# An antibody Fv against a Sphingomonas ferredoxin family protein

The binder covered two short strands and the neighbouring loops of a ferredoxin family protein from Sphingomonas. This surface combined valine, leucine, alanine and proline side chains with exposed arginines and aspartates.

Target sequence: MTDPNADQSAHRPIIDRNRCEGKAACVPACPWDALVVAPLPKVARQGLSLRGILKGYAHGWQQAVLVDPSACRGCRMCEAVCPEQAIYFLSDGGR

Starting Fv: VH: QVQLVQSGAEVKKPGASVKVSCKVSGYTSTERAIHWVRQAPGKGLEWMGGFYSYEGLPIYAQKFQGRVTMTEDTSTDTAYMELSSLRSEDTAVYYCATLERREGPGKFLAPWGQGTLVTVSS VL: QSVVTQPPSVSAAPGQKVTISCSGSSSDFERQYVSWYQQLPGTAPKLLIYDNSKRESGIPDRFSGSKSGTSATLGITGLQTGDEADYYCGTEERGTGYVVFGGGTKLTVL

The two are predicted to dock like this:
Amino acid sequence: MTDPNADQSAHRPIIDRNRCEGKAACVPACPWDALVVAPLPKVARQGLSLRGILKGYAHGWQQAVLVDPSACRGCRMCEAVCPEQAIYFLSDGGR
Amino acid sequence: QVQLVQSGAEVKKPGASVKVSCKVSGYTSTERAIHWVRQAPGKGLEWMGGFYSYEGLPIYAQKFQGRVTMTEDTSTDTAYMELSSLRSEDTAVYYCATLERREGPGKFLAPWGQGTLVTVSS
Amino acid sequence: QSVVTQPPSVSAAPGQKVTISCSGSSSDFERQYVSWYQQLPGTAPKLLIYDNSKRESGIPDRFSGSKSGTSATLGITGLQTGDEADYYCGTEERGTGYVVFGGGTKLTVL
């Protein structure tokens, strides 16, 4: 049995730090437990947009973090369930 | 056959900062996670946090939020842990270790560095 | 914020068996995986057991691990004086990435 998303990609999810609000829908949705939610450290906040900063203050800087990329199978379920559309995949193994 | 080799012991005054290095040899991966655990004399292991190379981000134990900085220099395969505003209670051996997973679902810390004694005294 | 509890000490004579418990305070512990570490005096911790019951390479089979419900157990049979050490259980909280250790158990072989 093949998962078409798994066949398309060895890619891993990338979290858009300006969109993510740490709502954690992606965490239980990952069957491989590859994602957690943790606060973004202060130095990483420097690259946020104004909206990203305002969201950060509202949500305690919580972000999804891919802590186990080797567990990822590329099923894209985390992308599908994210209410902020904060998760995407690159086409060819970019970062 | 990964090895973690840490920088040497340090003596610091209260209020100073310390930066411990952990050189990773044997292989390099953008997916590795180096964690830091300390142990005060006669006490147990205390997890401080970890740095996740893929995301380029640390996750810190709540107790150390605001005082600890974990970084990595990929050009030298060296992880760093910096602890600021040192107090005598920060006297401990500081270990780096790799968070690993094998064929099963559990993660664990192996291998470990040899430890770095940091002594904070006036 | 999970807590993992170990007895502070256990003891037994050479050749005997001991067990060291590791208890989680929450139902989340039931879905977590336990690792066990041996720390000989003056050395870094060493992985003994991972995934609740799998032995690390080079660890003798007299070391065993199991987990049931909110409790995990390290078993050591055929005790040797060289087994005197501190033993820690460890686990990772789901969803947070936090690593949690038990308080450690000092094994004395007398």

Numbering runs sequentially along each chain and follows no antibody scheme. All structures and rankings here came from computation, and no affinity was measured.

At the start, heavy-chain CDR-H2 lay across target A38, L40, P41 and V65 to V67. Heavy-chain acids paired with target R12 and R17, while CDR-H3 met target D68 and light-chain CDR-L3 met target D33. Each round modified the best design so far, called the reference, and substitutions were carried forward only if the variant outranked it.

## Round 1: heavy-chain E31W/L57N/R101V

Heavy-chain E31 formed a salt bridge with target R12 and touched P69. Heavy-chain L57 rested against target L40 and P41, and heavy-chain R101 paired with target D68 beside A71.

The variant was predicted to bind far more weakly and could not be placed reliably. Removing two charge pairs while making a hydrophobic contact polar offered several possible causes.

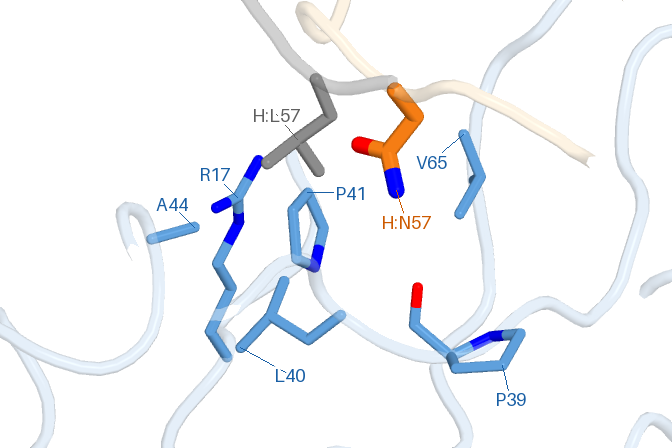
Heavy-chain L57N near target L40 and P41, with the old side chain gray, the new one orange and target residues blue. Here and below, any dashes link polar atoms that lie close in one sampled model; a bond that most other predictions lack is treated as absent in the text.

## Round 2: heavy-chain Y52D/Y54Q, light-chain R94I

In CDR-H2, heavy-chain Y52 covered target V67, and heavy-chain Y54 lay against target R12, L66 and P69. Light-chain R94 formed a salt bridge with target D33.

By the score, this combination was far inferior, with no dependable model of the complex. Polar replacements for both rings probably suited the nonpolar patch poorly, although isoleucine also removed a charge pair.

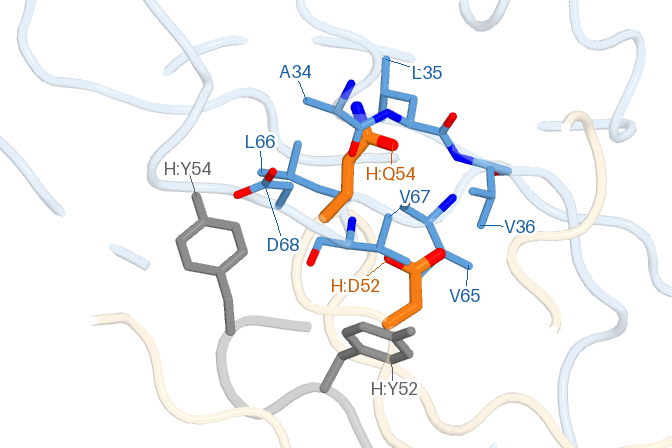
Heavy-chain Y54Q/Y52D, overlaid on the earlier pose, near target L66, V67 and D68.

## Round 3: heavy-chain Y52F/Y54G, light-chain G95Q

The heavy-chain tyrosines over target V67 and over R12, L66 and P69 changed again. So did light-chain G95, whose backbone hydrogen-bonded to that of target V37.

Predicted binding fell sharply, and the binder's position was uncertain. Glycine left no side chain to cover target L66 and P69, a plausible cost that could not be separated from the other changes.

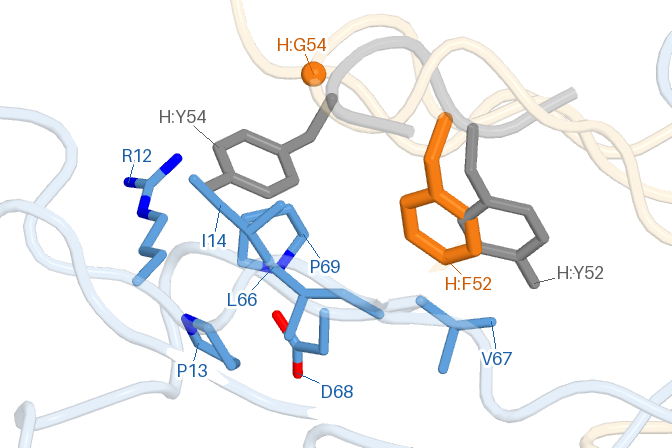
Heavy-chain Y54G/Y52F beside target R12, L66, V67 and P69.

## Round 4: heavy-chain E31W, light-chain G97K

Heavy-chain E31 supplied the salt bridge to target R12, whereas light-chain G97 only grazed target V36.

The pair was predicted to bind more weakly. Heavy-chain W31 contacted target D68 and P69 and hydrogen-bonded to the V67 backbone. Light-chain K97 formed a salt bridge and a backbone hydrogen bond with target D33 and touched V36 and V67. However, the pose shifted: heavy-chain E55 lost target L66, and heavy-chain L57 exchanged target L40 for A38 and V65. The additions apparently did not repay these losses and the missing R12 bridge.

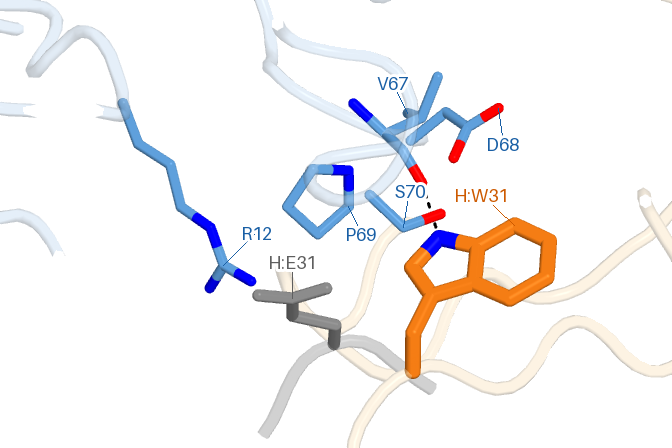
Heavy-chain E31W among target R12, V67, D68 and P69.

## Round 5: heavy-chain E31Q/Y54K/I59P

Heavy-chain E31 and Y54 both contacted target R12 and P69, and heavy-chain I59 sat against target A38.

The result ranked far below the reference and yielded no trustworthy pose. Neutralizing the acid and adding lysine could have made the approach to target R12 repulsive, while proline might have distorted CDR-H2.

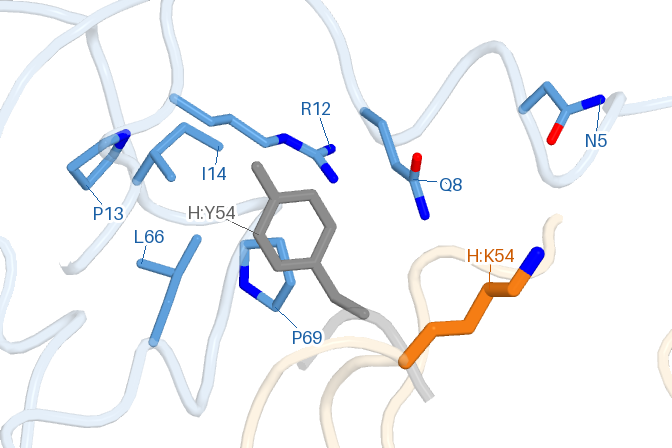
Heavy-chain Y54K near target R12, L66 and P69.

## Round 6: heavy-chain I59E, light-chain T96E

Heavy-chain I59 met the methyl group of target A38, and light-chain T96 brushed target V36 and V37.

Much weaker binding was predicted, without a convincing arrangement of the complex. Both substitutions brought carboxylates toward a nonpolar strand, where shedding water would probably have gone uncompensated.

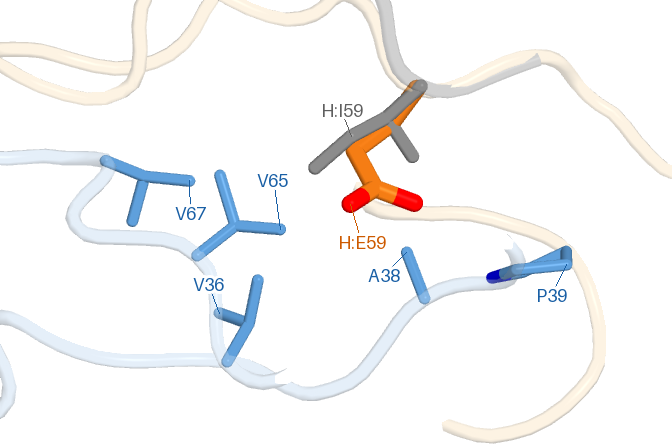
Heavy-chain I59E, superimposed on the earlier pose, near target V36, A38 and V65.

## Round 7: heavy-chain I59F, light-chain G95P

These positions addressed the same target strand, heavy-chain I59 through A38 and light-chain G95 through the V37 backbone.

The variant was inferior by the score. Heavy-chain F59 spread over target A38, P39, P41 and V65, and light-chain P95 kept the backbone hydrogen bond. In a shifted pose, heavy-chain R101 gained a hydrogen bond to the target W32 backbone, but heavy-chain K107 lost its salt bridge to target D68. That loss may have outweighed the broader packing.

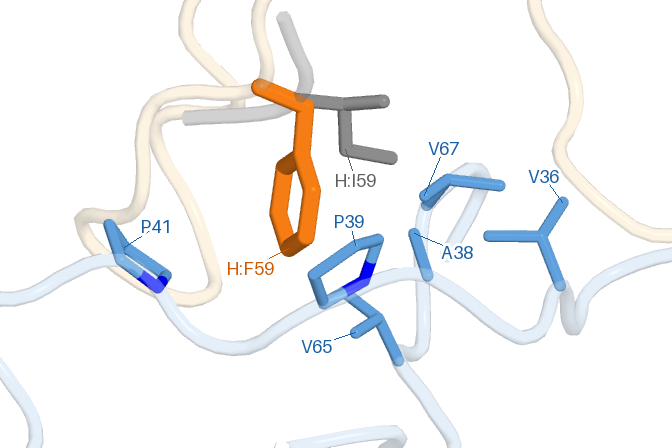
Heavy-chain I59F beside target A38, P39, P41 and V65.

## Round 8: heavy-chain Y52F/Y54F

Each tyrosine lost only its hydroxyl. Heavy-chain Y52 had covered target V67, and heavy-chain Y54 had touched target R12, L66 and P69.

This design was predicted to bind more tightly and became the reference. The phenylalanines kept the same partners, so their contacts did not explain the gain, but the hydroxyls appeared dispensable. In hindsight, heavy-chain Y52F was an unlikely cause of the drop in round 3.

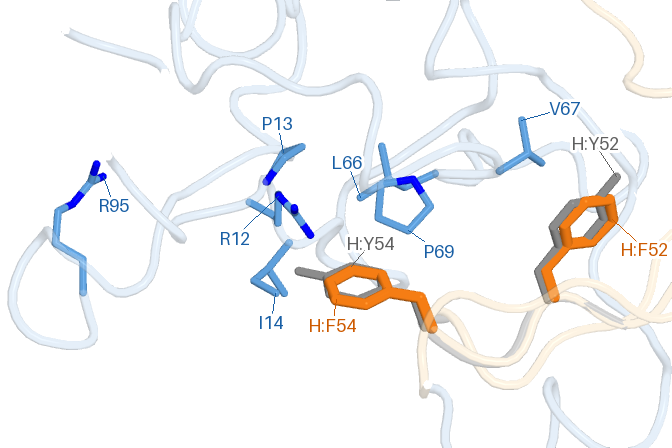
Heavy-chain Y54F/Y52F against target R12, L66, V67 and P69.

## Round 9: heavy-chain E55T/R101V

Heavy-chain E55 paired with target R17, touched V65 and L66, and hydrogen-bonded to the L66 backbone. In this reference, heavy-chain R101 supplemented its contacts with target D68 and A71 by hydrogen-bonding to S70.

The score put the variant far behind, and its placement was unreliable. Short, uncharged side chains could replace neither salt bridge, which probably weakened two parts of the interface together.

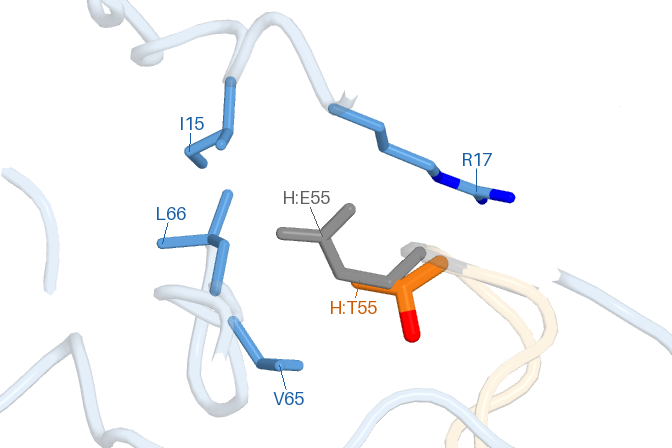
Heavy-chain E55T near target R17, V65 and L66.

## Round 10: heavy-chain I59V/R101E

The first substitution trimmed the side chain against target A38. The second reversed the charge facing target D68, S70 and A71.

Binding was predicted to be much weaker, and no credible pose emerged. Repulsion between glutamate and target D68 seemed the likelier cause, though the smaller valine was never tested alone.

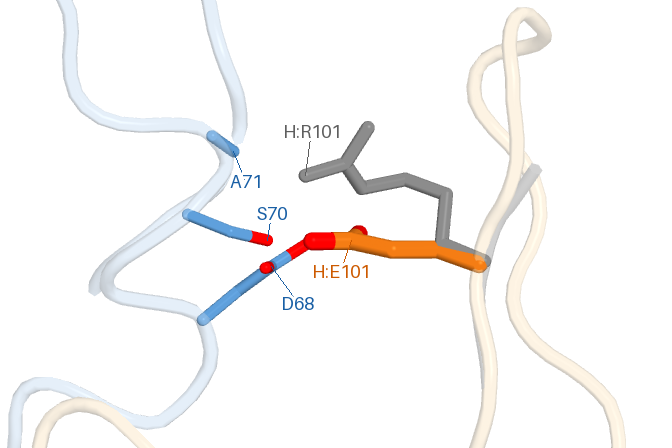
Heavy-chain R101E, laid onto the earlier pose, near target D68, S70 and A71.

## Round 11: light-chain G95F/G97F

Light-chain G95 hydrogen-bonded to the target V37 backbone, and light-chain G97 made marginal contact with target V36.

The double substitution proved far inferior by the score. Light-chain F95 reached target V27 and P28 but lost the backbone bond, while light-chain F97 lay against target V36 and V67. The added bulk may have kept CDR-L3 from aligning with the strand.

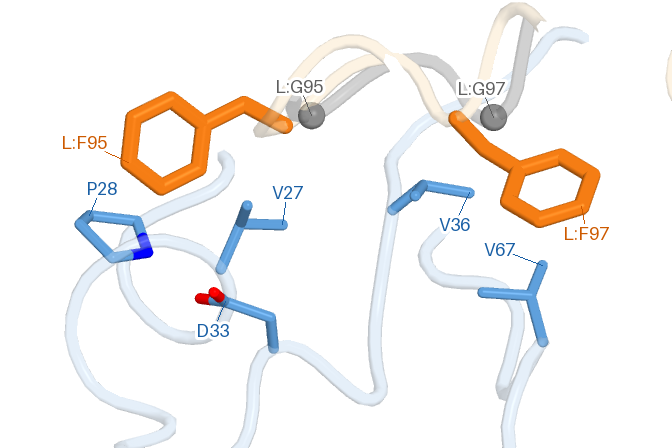
Light-chain G95F/G97F with target V27, P28, V36 and V67.

## Round 12: heavy-chain F52Y/F54Y/K107R

The heavy-chain phenylalanines over target V67 and over R12, L66 and P69 reverted to tyrosine. Heavy-chain K107, in CDR-H3, had lain against target D68 and formed a salt bridge with it.

Tighter binding was predicted, making this the new reference. Heavy-chain R107 kept the D68 contacts and added a hydrogen bond to the target D33 backbone. Heavy-chain R101 gained one to the target W32 backbone and lost one to S70, while heavy-chain Y54 no longer touched target R12.

Only K107R now distinguished the design from the start, which it also outranked. Arginine's broad guanidinium group probably helped by engaging two target loops at once.

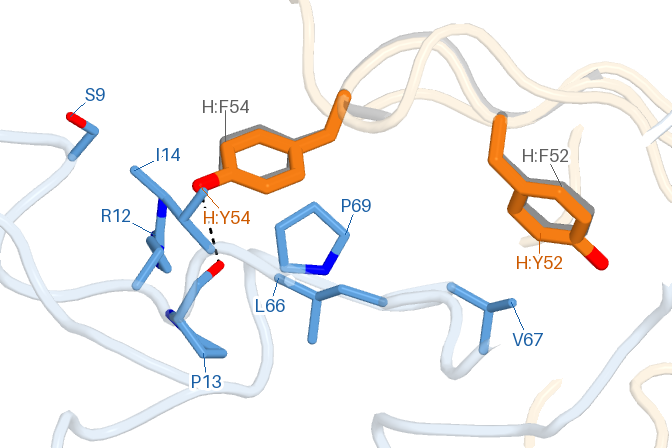
Heavy-chain F54Y/F52Y near target R12, L66, V67 and P69.

## Round 13: heavy-chain Y52V/P58D, light-chain R94Y

Heavy-chain Y52 and P58 rested against target V67 and P41, respectively, and light-chain R94 paired with target D33.

The variant was predicted to bind far more weakly. Heavy-chain V52 still reached target V67, but heavy-chain D58 scarcely met target P41, and light-chain Y94 contacted target V27 instead of D33. The lost charge pair and reduced nonpolar coverage could both have contributed.

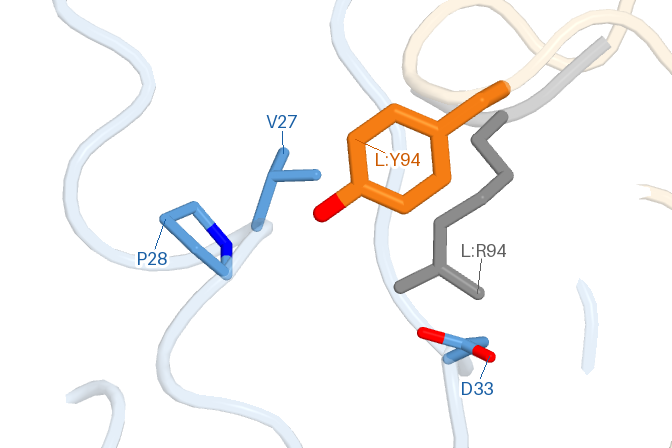
Light-chain R94Y near target V27, P28 and D33.

## Round 14: heavy-chain E31Y/E55N, light-chain T96S

Heavy-chain E31 and E55 formed the salt bridges to target R12 and R17. Light-chain T96 had only skimmed target V36 and V37 in the starting model.

This design scored far below the reference, and its orientation remained unresolved. Leaving both target arginines without acidic partners probably mattered more than removing threonine's methyl group.

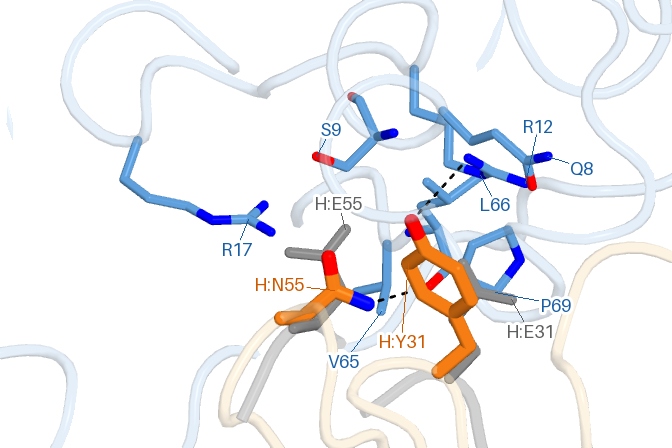
Heavy-chain E31Y/E55N near target R12, R17, L66 and P69.

## Round 15: heavy-chain L57A/I59L/R107K

Heavy-chain L57 covered target L40 and P41, heavy-chain I59 touched target A38, and heavy-chain R107 linked target D68 with the D33 backbone.

Predicted binding dropped steeply, leaving no reliable pose. Because lysine had supported a pose in the starting design, the two CDR-H2 changes were implicated. Alanine was probably too short for its patch, and leucine's different branching may have added to the cost.

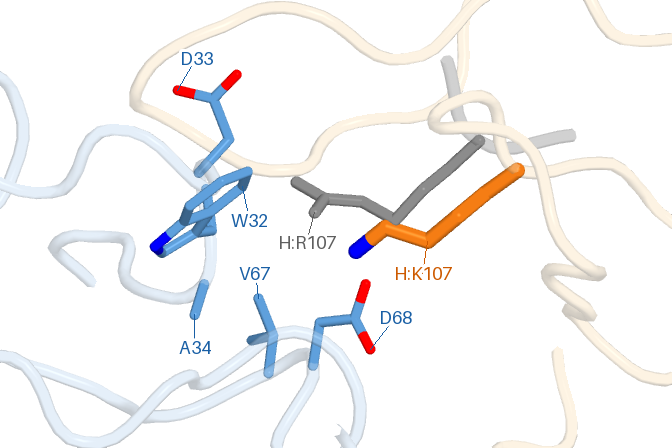
Heavy-chain R107K beside target W32, D33 and D68.

## Round 16: heavy-chain E31D/R101F, light-chain G95H

Heavy-chain E31 engaged target R12 and P69, and heavy-chain R101 engaged target D68, A71 and the W32 backbone. Light-chain G95 bonded to the target V37 backbone.

The combination was markedly inferior by the score. Heavy-chain D31 and light-chain H95 preserved their predecessors' contacts, and light-chain R94 added packing against target D33. Heavy-chain F101 merely leaned against target D68, so its lost salt bridge and hydrogen bond were the likeliest explanation.

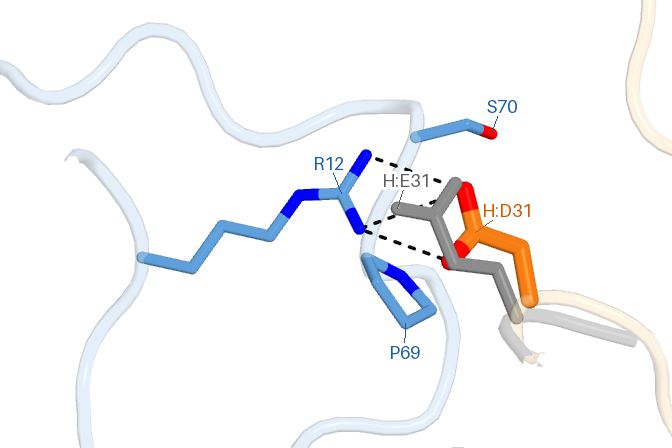
Heavy-chain E31D near target R12, P69 and S70.

## Round 17: heavy-chain L57F/I59T/R107A

Heavy-chain L57 and I59 provided aliphatic contacts with target L40, P41 and A38, while heavy-chain R107 held target D68 and the D33 backbone.

Far weaker binding was predicted, and the complex could not be modelled with confidence. Alanine could make neither of arginine's polar interactions, and the bulkier ring and polar threonine may also have fitted poorly.

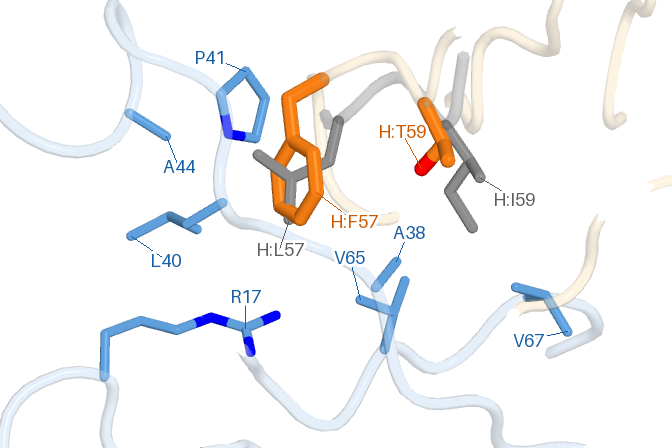
Heavy-chain L57F/I59T near target A38, L40, P41 and V65.

## Round 18: heavy-chain Y52I/E55A

Heavy-chain Y52 lay over target V67, and heavy-chain E55 connected target R17 with V65 and L66.

The variant was inferior by the score. Heavy-chain I52 retained target V67, but heavy-chain A55 only grazed target V65. Heavy-chain E31 and Y54 gained contacts with target R12, and heavy-chain I59 moved from target A38 to V65. Both CDR-H3 arginines lost their hydrogen bonds to the target W32 and D33 backbone. Removing the glutamate probably contributed, though a pose survived without it.

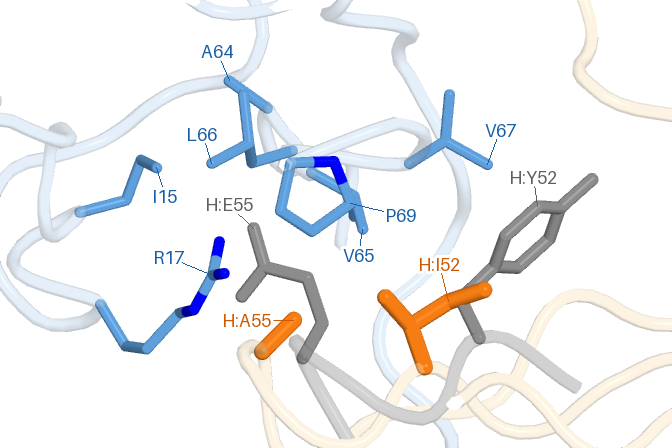
Heavy-chain E55A/Y52I beside target R17, V65, L66 and V67.

## What the predictions favor

The best design came from round 12 and differed from the start only by heavy-chain K107R. Its predicted interface was moderately confident.

Final Fv: VH: QVQLVQSGAEVKKPGASVKVSCKVSGYTSTERAIHWVRQAPGKGLEWMGGFYSYEGLPIYAQKFQGRVTMTEDTSTDTAYMELSSLRSEDTAVYYCATLERREGPGRFLAPWGQGTLVTVSS VL: QSVVTQPPSVSAAPGQKVTISCSGSSSDFERQYVSWYQQLPGTAPKLLIYDNSKRESGIPDRFSGSKSGTSATLGITGLQTGDEADYYCGTEERGTGYVVFGGGTKLTVL

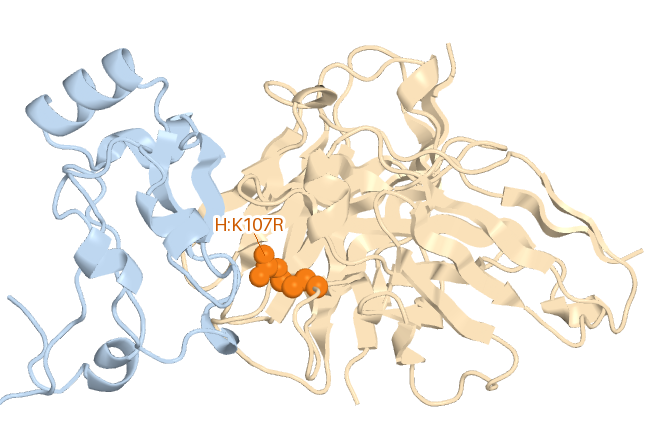
The final complex, with the target pale blue, the binder pale orange and the substituted heavy-chain R107 side chain as orange spheres.

The predictions favored a nonpolar patch flanked by matched charges. Arginines at heavy-chain 101 and 107 paired with target D68 and reached the W32 and D33 backbone, while light-chain R94 paired with target D33. Glutamates at heavy-chain 31 and 55 complemented target R12 and R17. Only K107R was isolated, so the other preferences rested on combined substitutions.

Between the charges, the preferred designs had aromatic rings, tyrosine or phenylalanine, at heavy-chain 52 and 54 over target L66, V67 and P69. They kept heavy-chain L57, P58 and I59 against target A38, L40 and P41, and light-chain G95 beside the target V37 backbone.

The changes to avoid, by these predictions, were removing or reversing the paired charges, putting polar or very small side chains on the nonpolar patch, and crowding the CDR-L3 glycines. Extra contacts did not pay when established ones were lost.